Target, nucleoside 2-deoxyribosyltransferase: MPIFYPPQKIQLSQNQKTIFLAGSIDMGNAIDWQQEIIDSFKENQSLYFLNPRRKDWDSSWEQTIENTHFNEQVIWELDALEMADLIVFYFAPTSQAPISLLELGLFARNKNVIVCCPTGYWRKGNVDIVCQRFGVQQVESLEELIKEIQNTFS

Starting design, a 67-residue minibinder: QEESEEEEERRRQEEEQEEELELMFMAFMAAAANPNFARSGTAAEFLLAFQAGNYEELLEILERLFN

The two are predicted to dock like this:
């Protein structure tokens, strides 16, 4: 099952569809919701995932190593969001997810988006209003999110 | 009772984190309201400034978007 992580070059054929996995990323404390989605589609050879959550991320890395390193990730994420056939957002209620919140504001208008923002997320009211304004589909759980991904590509 | 250096530093760090979150929320609202935010390359500039911790630049970018 193909998954692209930053900074990997994303190259796809016409028959392949991509899903960008936006949302809460927490260092060591959050459920890996991206992996749960990916695992649910293990046997689907036409779905490719764009996952910004790097498995090789090391919190002990010096932040001074490179603006270039973080530049590559920012550019990769924006390029991946632009090319994705579907962007899914998961806002864990225990997270603040400020970068994902900005990404929703940037892409909700013009991209195919599904949002899962359960009760308890610190800006749920604003997320809901933006989703309603742009006709973004919302679901209430990770299980429902997986189901709607299946529906989108069925 | 006298506040310790540790308590003062913790309070300052919490205030900086709250300011950072507030700036990102303002950017979210700006992006939702202003399609030029994404089209002008401003989103990339904002995200890079955020990762670099350059909060003065973040404020400058937001001021341009709201004015």

The binder's three helices meet a largely hydrophobic, helical surface of the target that includes Val74, Leu78, Pro98, Ile99, Leu102, Leu106 and Val130. Nearby loops contribute Gln96, Arg109, Trp122 and Arg123. All structures and binding changes here are computed, not measured. Each mutant is compared with its parent, the best design so far.

## Mutant 1

Binder Phe46, in helix 3, rests against target Leu102. What does F46E do?

Prediction: It is very harmful, and the mutant cannot be placed reliably. A charged carboxylate is probably a poor partner for leucine.

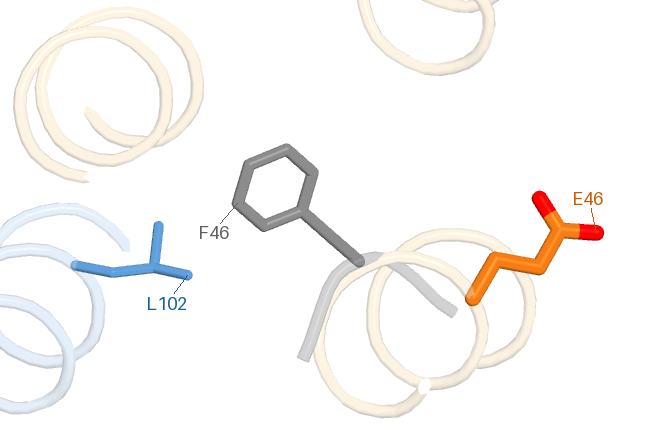
F46E laid onto the parent's pose near Leu102, with the old side chain gray, the new one orange and target residues blue. Here and below, any dashes link polar atoms that lie close in one sampled model; the text follows the consensus of the predictions, so the two can differ.

## Mutant 2

Binder Phe25, in helix 1, touches target Arg123 and Asn126, while binder Ala38 grazes target Leu106. How does F25Y/A38H fare?

Prediction: It scores far below the parent, with an uncertain binding mode. Both mutations add size and polarity, and either could be responsible.

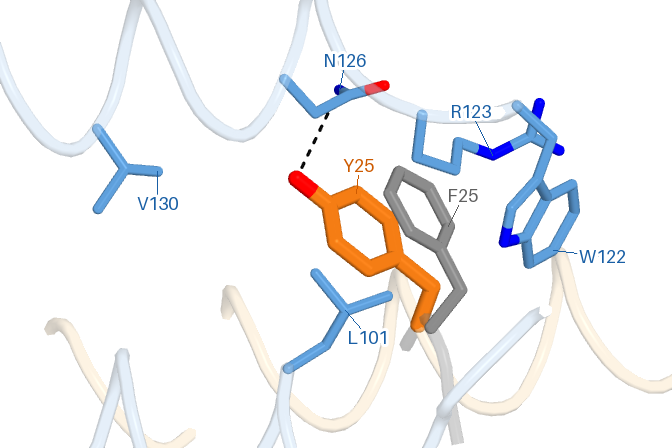
F25Y with target Trp122, Arg123 and Asn126.

## Mutant 3

Binder Pro35 meets target Arg109, and binder Phe50 covers target Pro98 and Ile99. What follows from P35F/F50V?

Prediction: The modelled interaction gets much weaker, and no dependable complex emerges. Losing proline may alter helix 2, or valine may be too short.

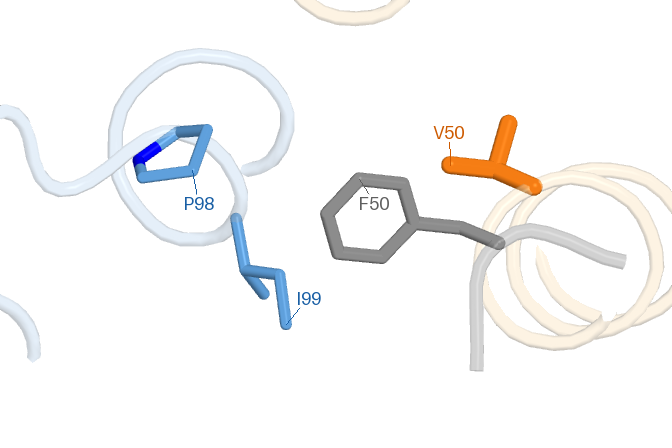
F50V laid onto the parent's pose beside target Pro98 and Ile99.

## Mutant 4

Binder Ala31 lies against target Gly105 and Leu106. What happens with A31N?

Prediction: The mutant falls far below the parent and has no trustworthy pose. Glycine lets helices approach closely, which probably leaves little room for asparagine.

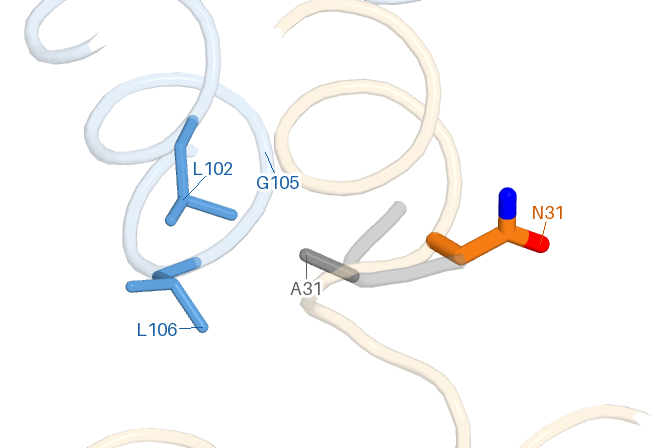
A31N laid onto the parent's pose near target Gly105 and Leu106.

## Mutant 5

Binder Leu21, in helix 1, nestles against target Gln96, Pro98 and Trp122, while binder Ala33 brushes target Arg109. What about L21F/A33Q?

Prediction: The pair is very harmful, leaving the binder's placement unclear. Phenylalanine may fit leucine's niche poorly, but its effect cannot be separated from glutamine's.

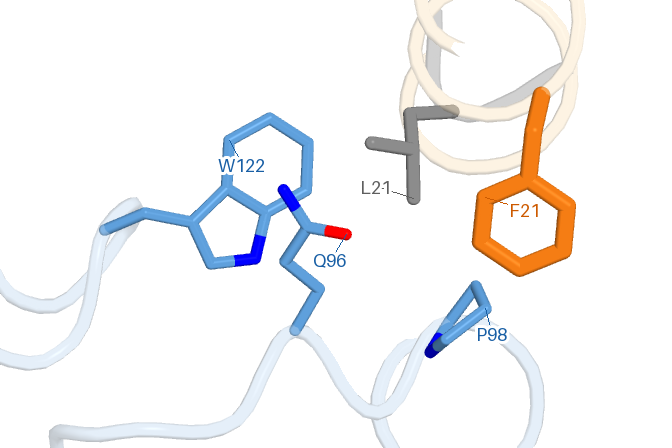
L21F laid onto the parent's pose by target Gln96, Pro98 and Trp122.

## Mutant 6

Binder Leu21 has those same neighbours, and binder Gln51 touches target Phe70. How does L21K/Q51V compare?

Prediction: It scores far lower, without a reliable complex. Lysine brings charge to nonpolar rings and valine is less suited to a helix, so either might hurt.

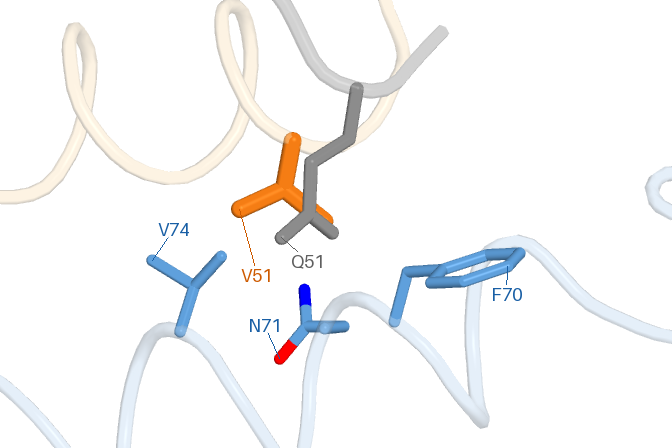
Q51V laid onto the parent's pose near target Phe70, Asn71 and Val74.

## Mutant 7

What does A31Y do where the binder's alanine meets target Gly105 and Leu106?

Prediction: The modelled interaction weakens sharply, and the pose is uncertain. With both asparagine and tyrosine faring badly, lack of space is the likely explanation.

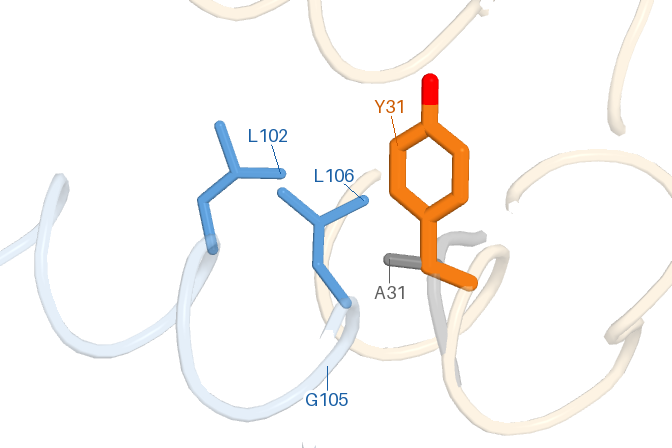
A31Y with target Leu102, Gly105 and Leu106.

## Mutant 8

Binder Phe25 leans on target Arg123 and Asn126. What is the effect of F25E?

Prediction: It is helpful and is carried forward. Glu25 keeps touching Arg123, forms a salt bridge with it and hydrogen-bonds to Asn126, so it probably suits these polar partners better. Binder Phe28 also gains target Val127, and binder Met29 gains target Asn126 and Val130.

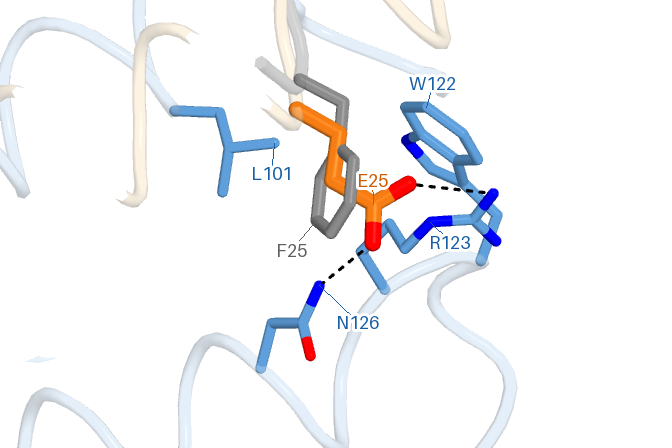
F25E with target Trp122, Arg123 and Asn126.

## Mutant 9

Binder Leu21 contacts target Gln96, Pro98 and Trp122, and binder Phe50 contacts target Pro98 and Ile99. Where does L21V/F50L land?

Prediction: It scores far below the new parent, with no dependable pose. Both side chains shrink, and either could loosen the fit around Pro98.

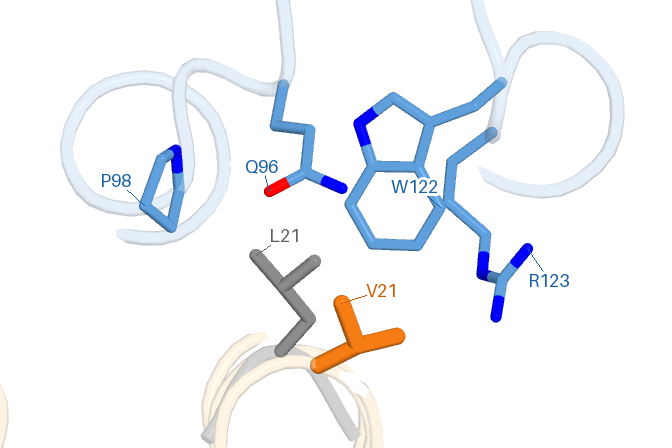
L21V with target Gln96, Pro98, Trp122 and Arg123.

## Mutant 10

What does L21V do alone, at the binder leucine beside target Gln96, Pro98 and Trp122?

Prediction: It is very harmful. Val21 retains only Trp122, and a backbone hydrogen bond between binder Ala32 and target Gly105 disappears. Valine seems too short, which could account for the previous result.

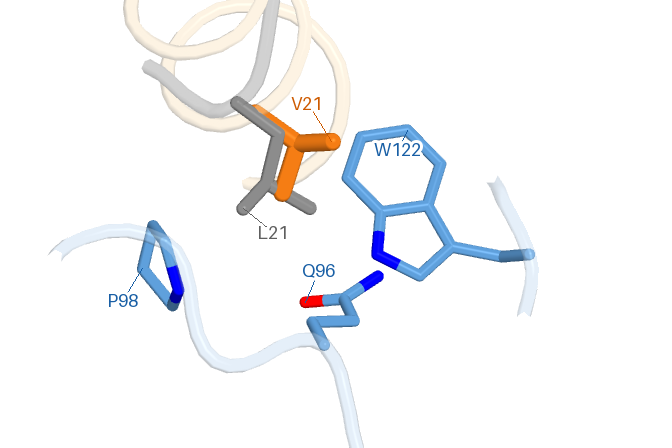
L21V with target Gln96, Pro98 and Trp122.

## Mutant 11

Binder Ala44, in helix 3, only skims target Val74, Ile75 and Leu78. How does A44R fare?

Prediction: The modelled interaction gets stronger, making this the parent. Arg44 reaches Ile75, probably using its long hydrocarbon stem to bridge a gap. Binder Met24 improves its contact with target Ile99, while binder Phe50 loses target Pro98.

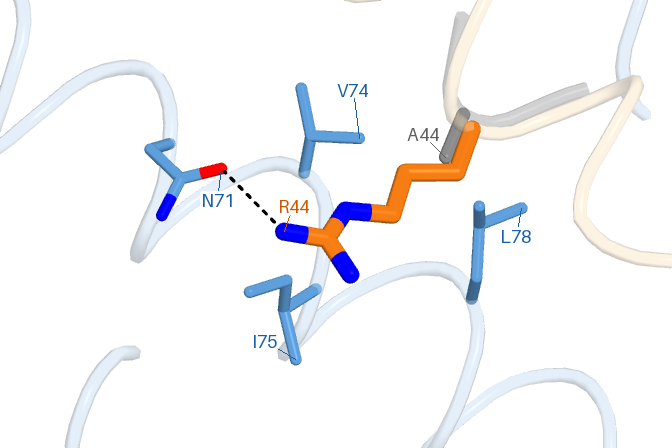
A44R with target Val74, Ile75 and Leu78.

## Mutant 12

Binder Phe28, in helix 1, sits among target Leu101, Leu104, Gly105, Asn126, Val127 and Val130. What comes of F28L?

Prediction: It scores far below the parent. Leu28 loses Leu104, Gly105 and Val127, although binder Ala32 picks up target Phe134. Leucine apparently underfills the pocket.

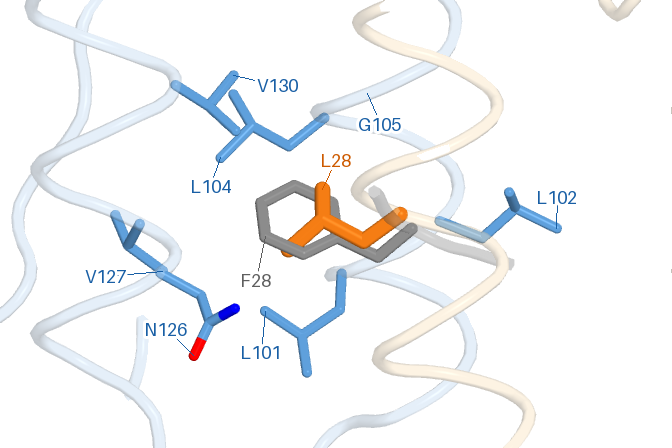
F28L with target Leu101, Leu104, Gly105, Val127 and Val130.

## Mutant 13

How does F28V behave in the same target pocket, between Leu101 and Val130?

Prediction: It is also very harmful, and the binder cannot be positioned reliably. Valine is smaller still, supporting the idea that the ring's volume matters.

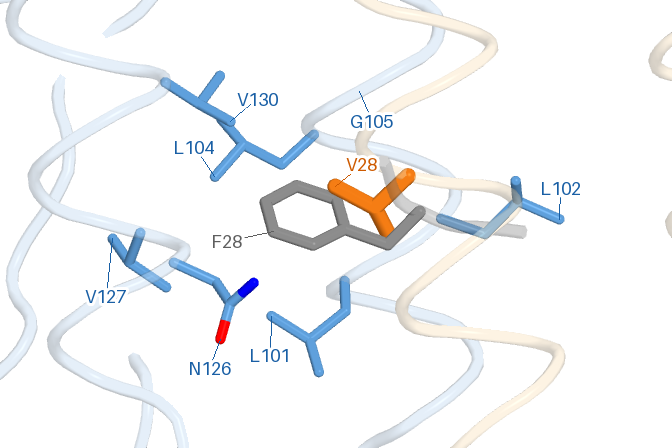
F28V with target Leu101, Gly105, Asn126 and Val130.

## Mutant 14

Binder Ala32 touches target Val130, and its backbone hydrogen-bonds to target Arg109. What does A32F change?

Prediction: The modelled interaction gets weaker. Phe32 keeps both contacts and adds target Ile129, Arg133 and Phe134, and binder Ala27 gains target Leu102. However, binder Phe28 loses target Leu104 and Val127, and binder Met29 loses target Asn126. The ring may nudge helix 1 out of place.

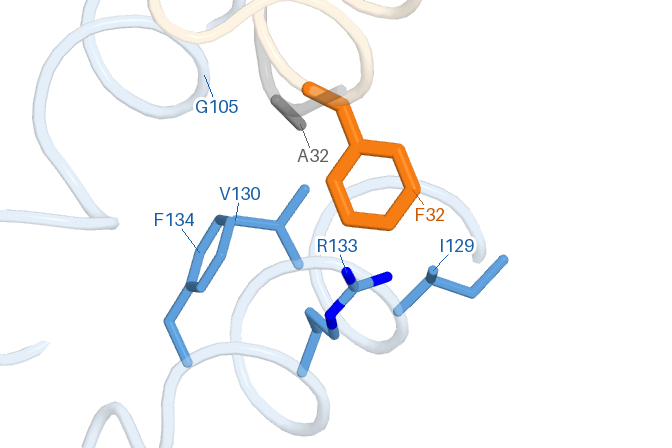
A32F with target Ile129, Val130, Arg133 and Phe134.

## Mutant 15

Binder Ala32 meets target Val130 and Arg109, and binder Phe50 now rests on target Ile99. What is the result of A32V/F50L?

Prediction: It scores above the parent, and both mutations are kept. Val32 preserves alanine's contacts and adds target Phe134, while Leu50 holds Ile99. Binder Phe28 loses target Val127, and binder Met29 loses target Asn126 and Val130. Modest extra bulk at 32 may help, but neither mutation can be credited alone.

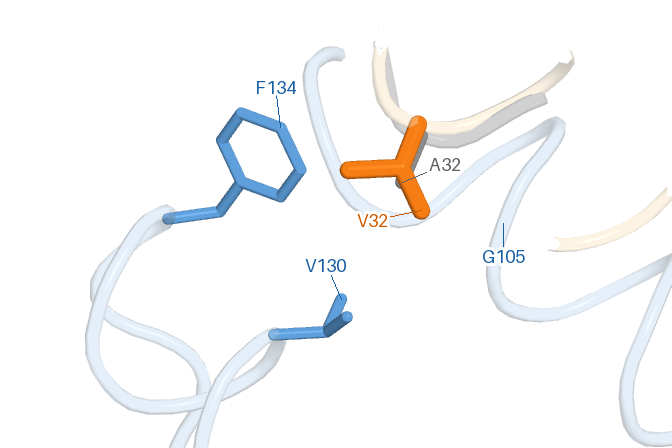
A32V with target Gly105, Val130 and Phe134.

## Mutant 16

Binder Leu48, in helix 3, lies against target Asn71 and Val74. What happens with L48K?

Prediction: It is very harmful. Lys48 leaves Val74 and hardly reaches Asn71, and binder Leu50 loses target Ile99. A new salt bridge from binder Arg44 to target Asp79 apparently cannot offset the lost hydrophobic contact.

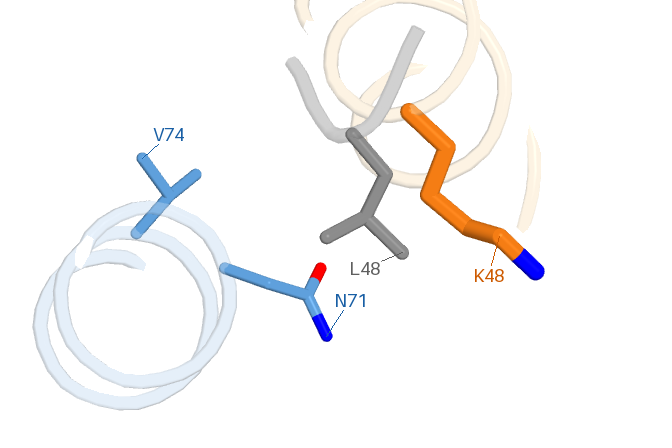
L48K with target Asn71 and Val74.

## Mutant 17

Binder Leu21 still touches target Gln96, Pro98 and Trp122. How does L21V fare in this parent?

Prediction: The modelled interaction again gets much weaker. Val21 keeps Gln96 and Trp122 but misses Pro98, and binder Phe28 loses target Asn126. Both single mutants lose Pro98, suggesting that leucine's reach matters.

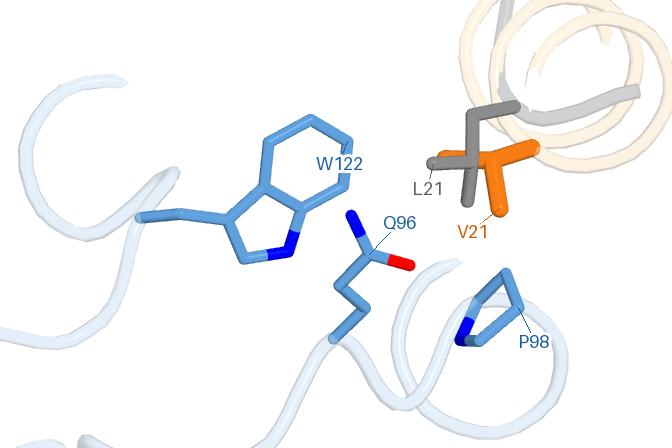
L21V beside target Gln96, Pro98 and Trp122.

## Mutant 18

Binder Glu25 bonds with target Arg123 and Asn126, and binder Phe37, in helix 2, covers target Leu102 and Leu106. What does E25D/F37Y do?

Prediction: It scores far below the parent, with no reliable pose. Aspartate may fall short of its partners, or tyrosine's hydroxyl may sit badly among leucines.

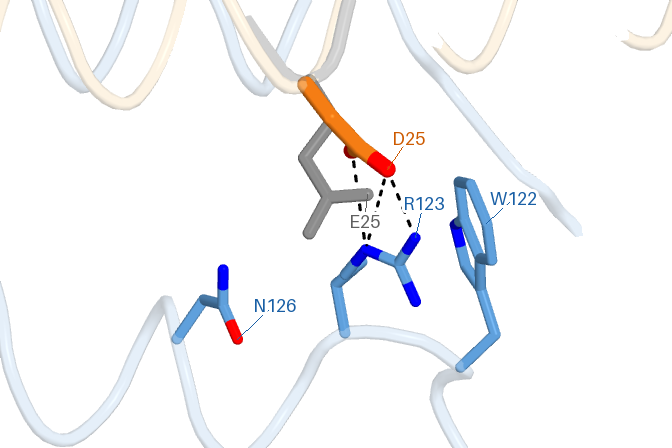
E25D with target Trp122, Arg123 and Asn126.

## What the predictions favor

The best design carries F25E/A32V/A44R/F50L. It scores far above the start, and its interface is modelled with confidence.

Final design: QEESEEEEERRRQEEEQEEELELMEMAFMAAVANPNFARSGTAREFLLALQAGNYEELLEILERLFN

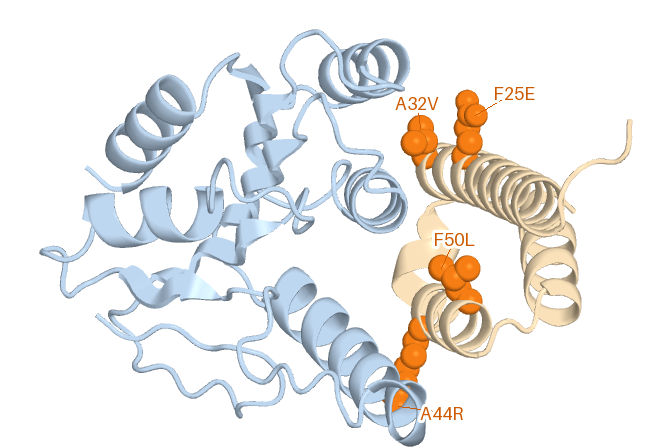
The final complex, with the target pale blue, the binder pale orange and the side chains that differ from the start as orange spheres.

The predictions favor a closely fitted hydrophobic core. The binder needs leucine's reach at 21 for target Pro98, a phenylalanine ring at 28 between target Leu101 and Val130, and a small residue at 31 opposite target Gly105. Binder Phe46 and Leu48 are best kept nonpolar, against target Leu102 and Val74. Binder Met24, Phe37 and Leu47 also line this surface, though none is tested alone.

Around that core, the predictions favor glutamate at binder position 25 for target Arg123 and Asn126, and arginine at 44, which reaches target Ile75 and Leu78 in the final model. Valine at 32 and leucine at 50 are favored as a pair.

The changes to avoid are shortening binder positions 21 or 28, enlarging 31, placing a large ring at 32, and putting charge at 46 or 48. An added contact or salt bridge is not predicted to pay off when it costs the fit of the core.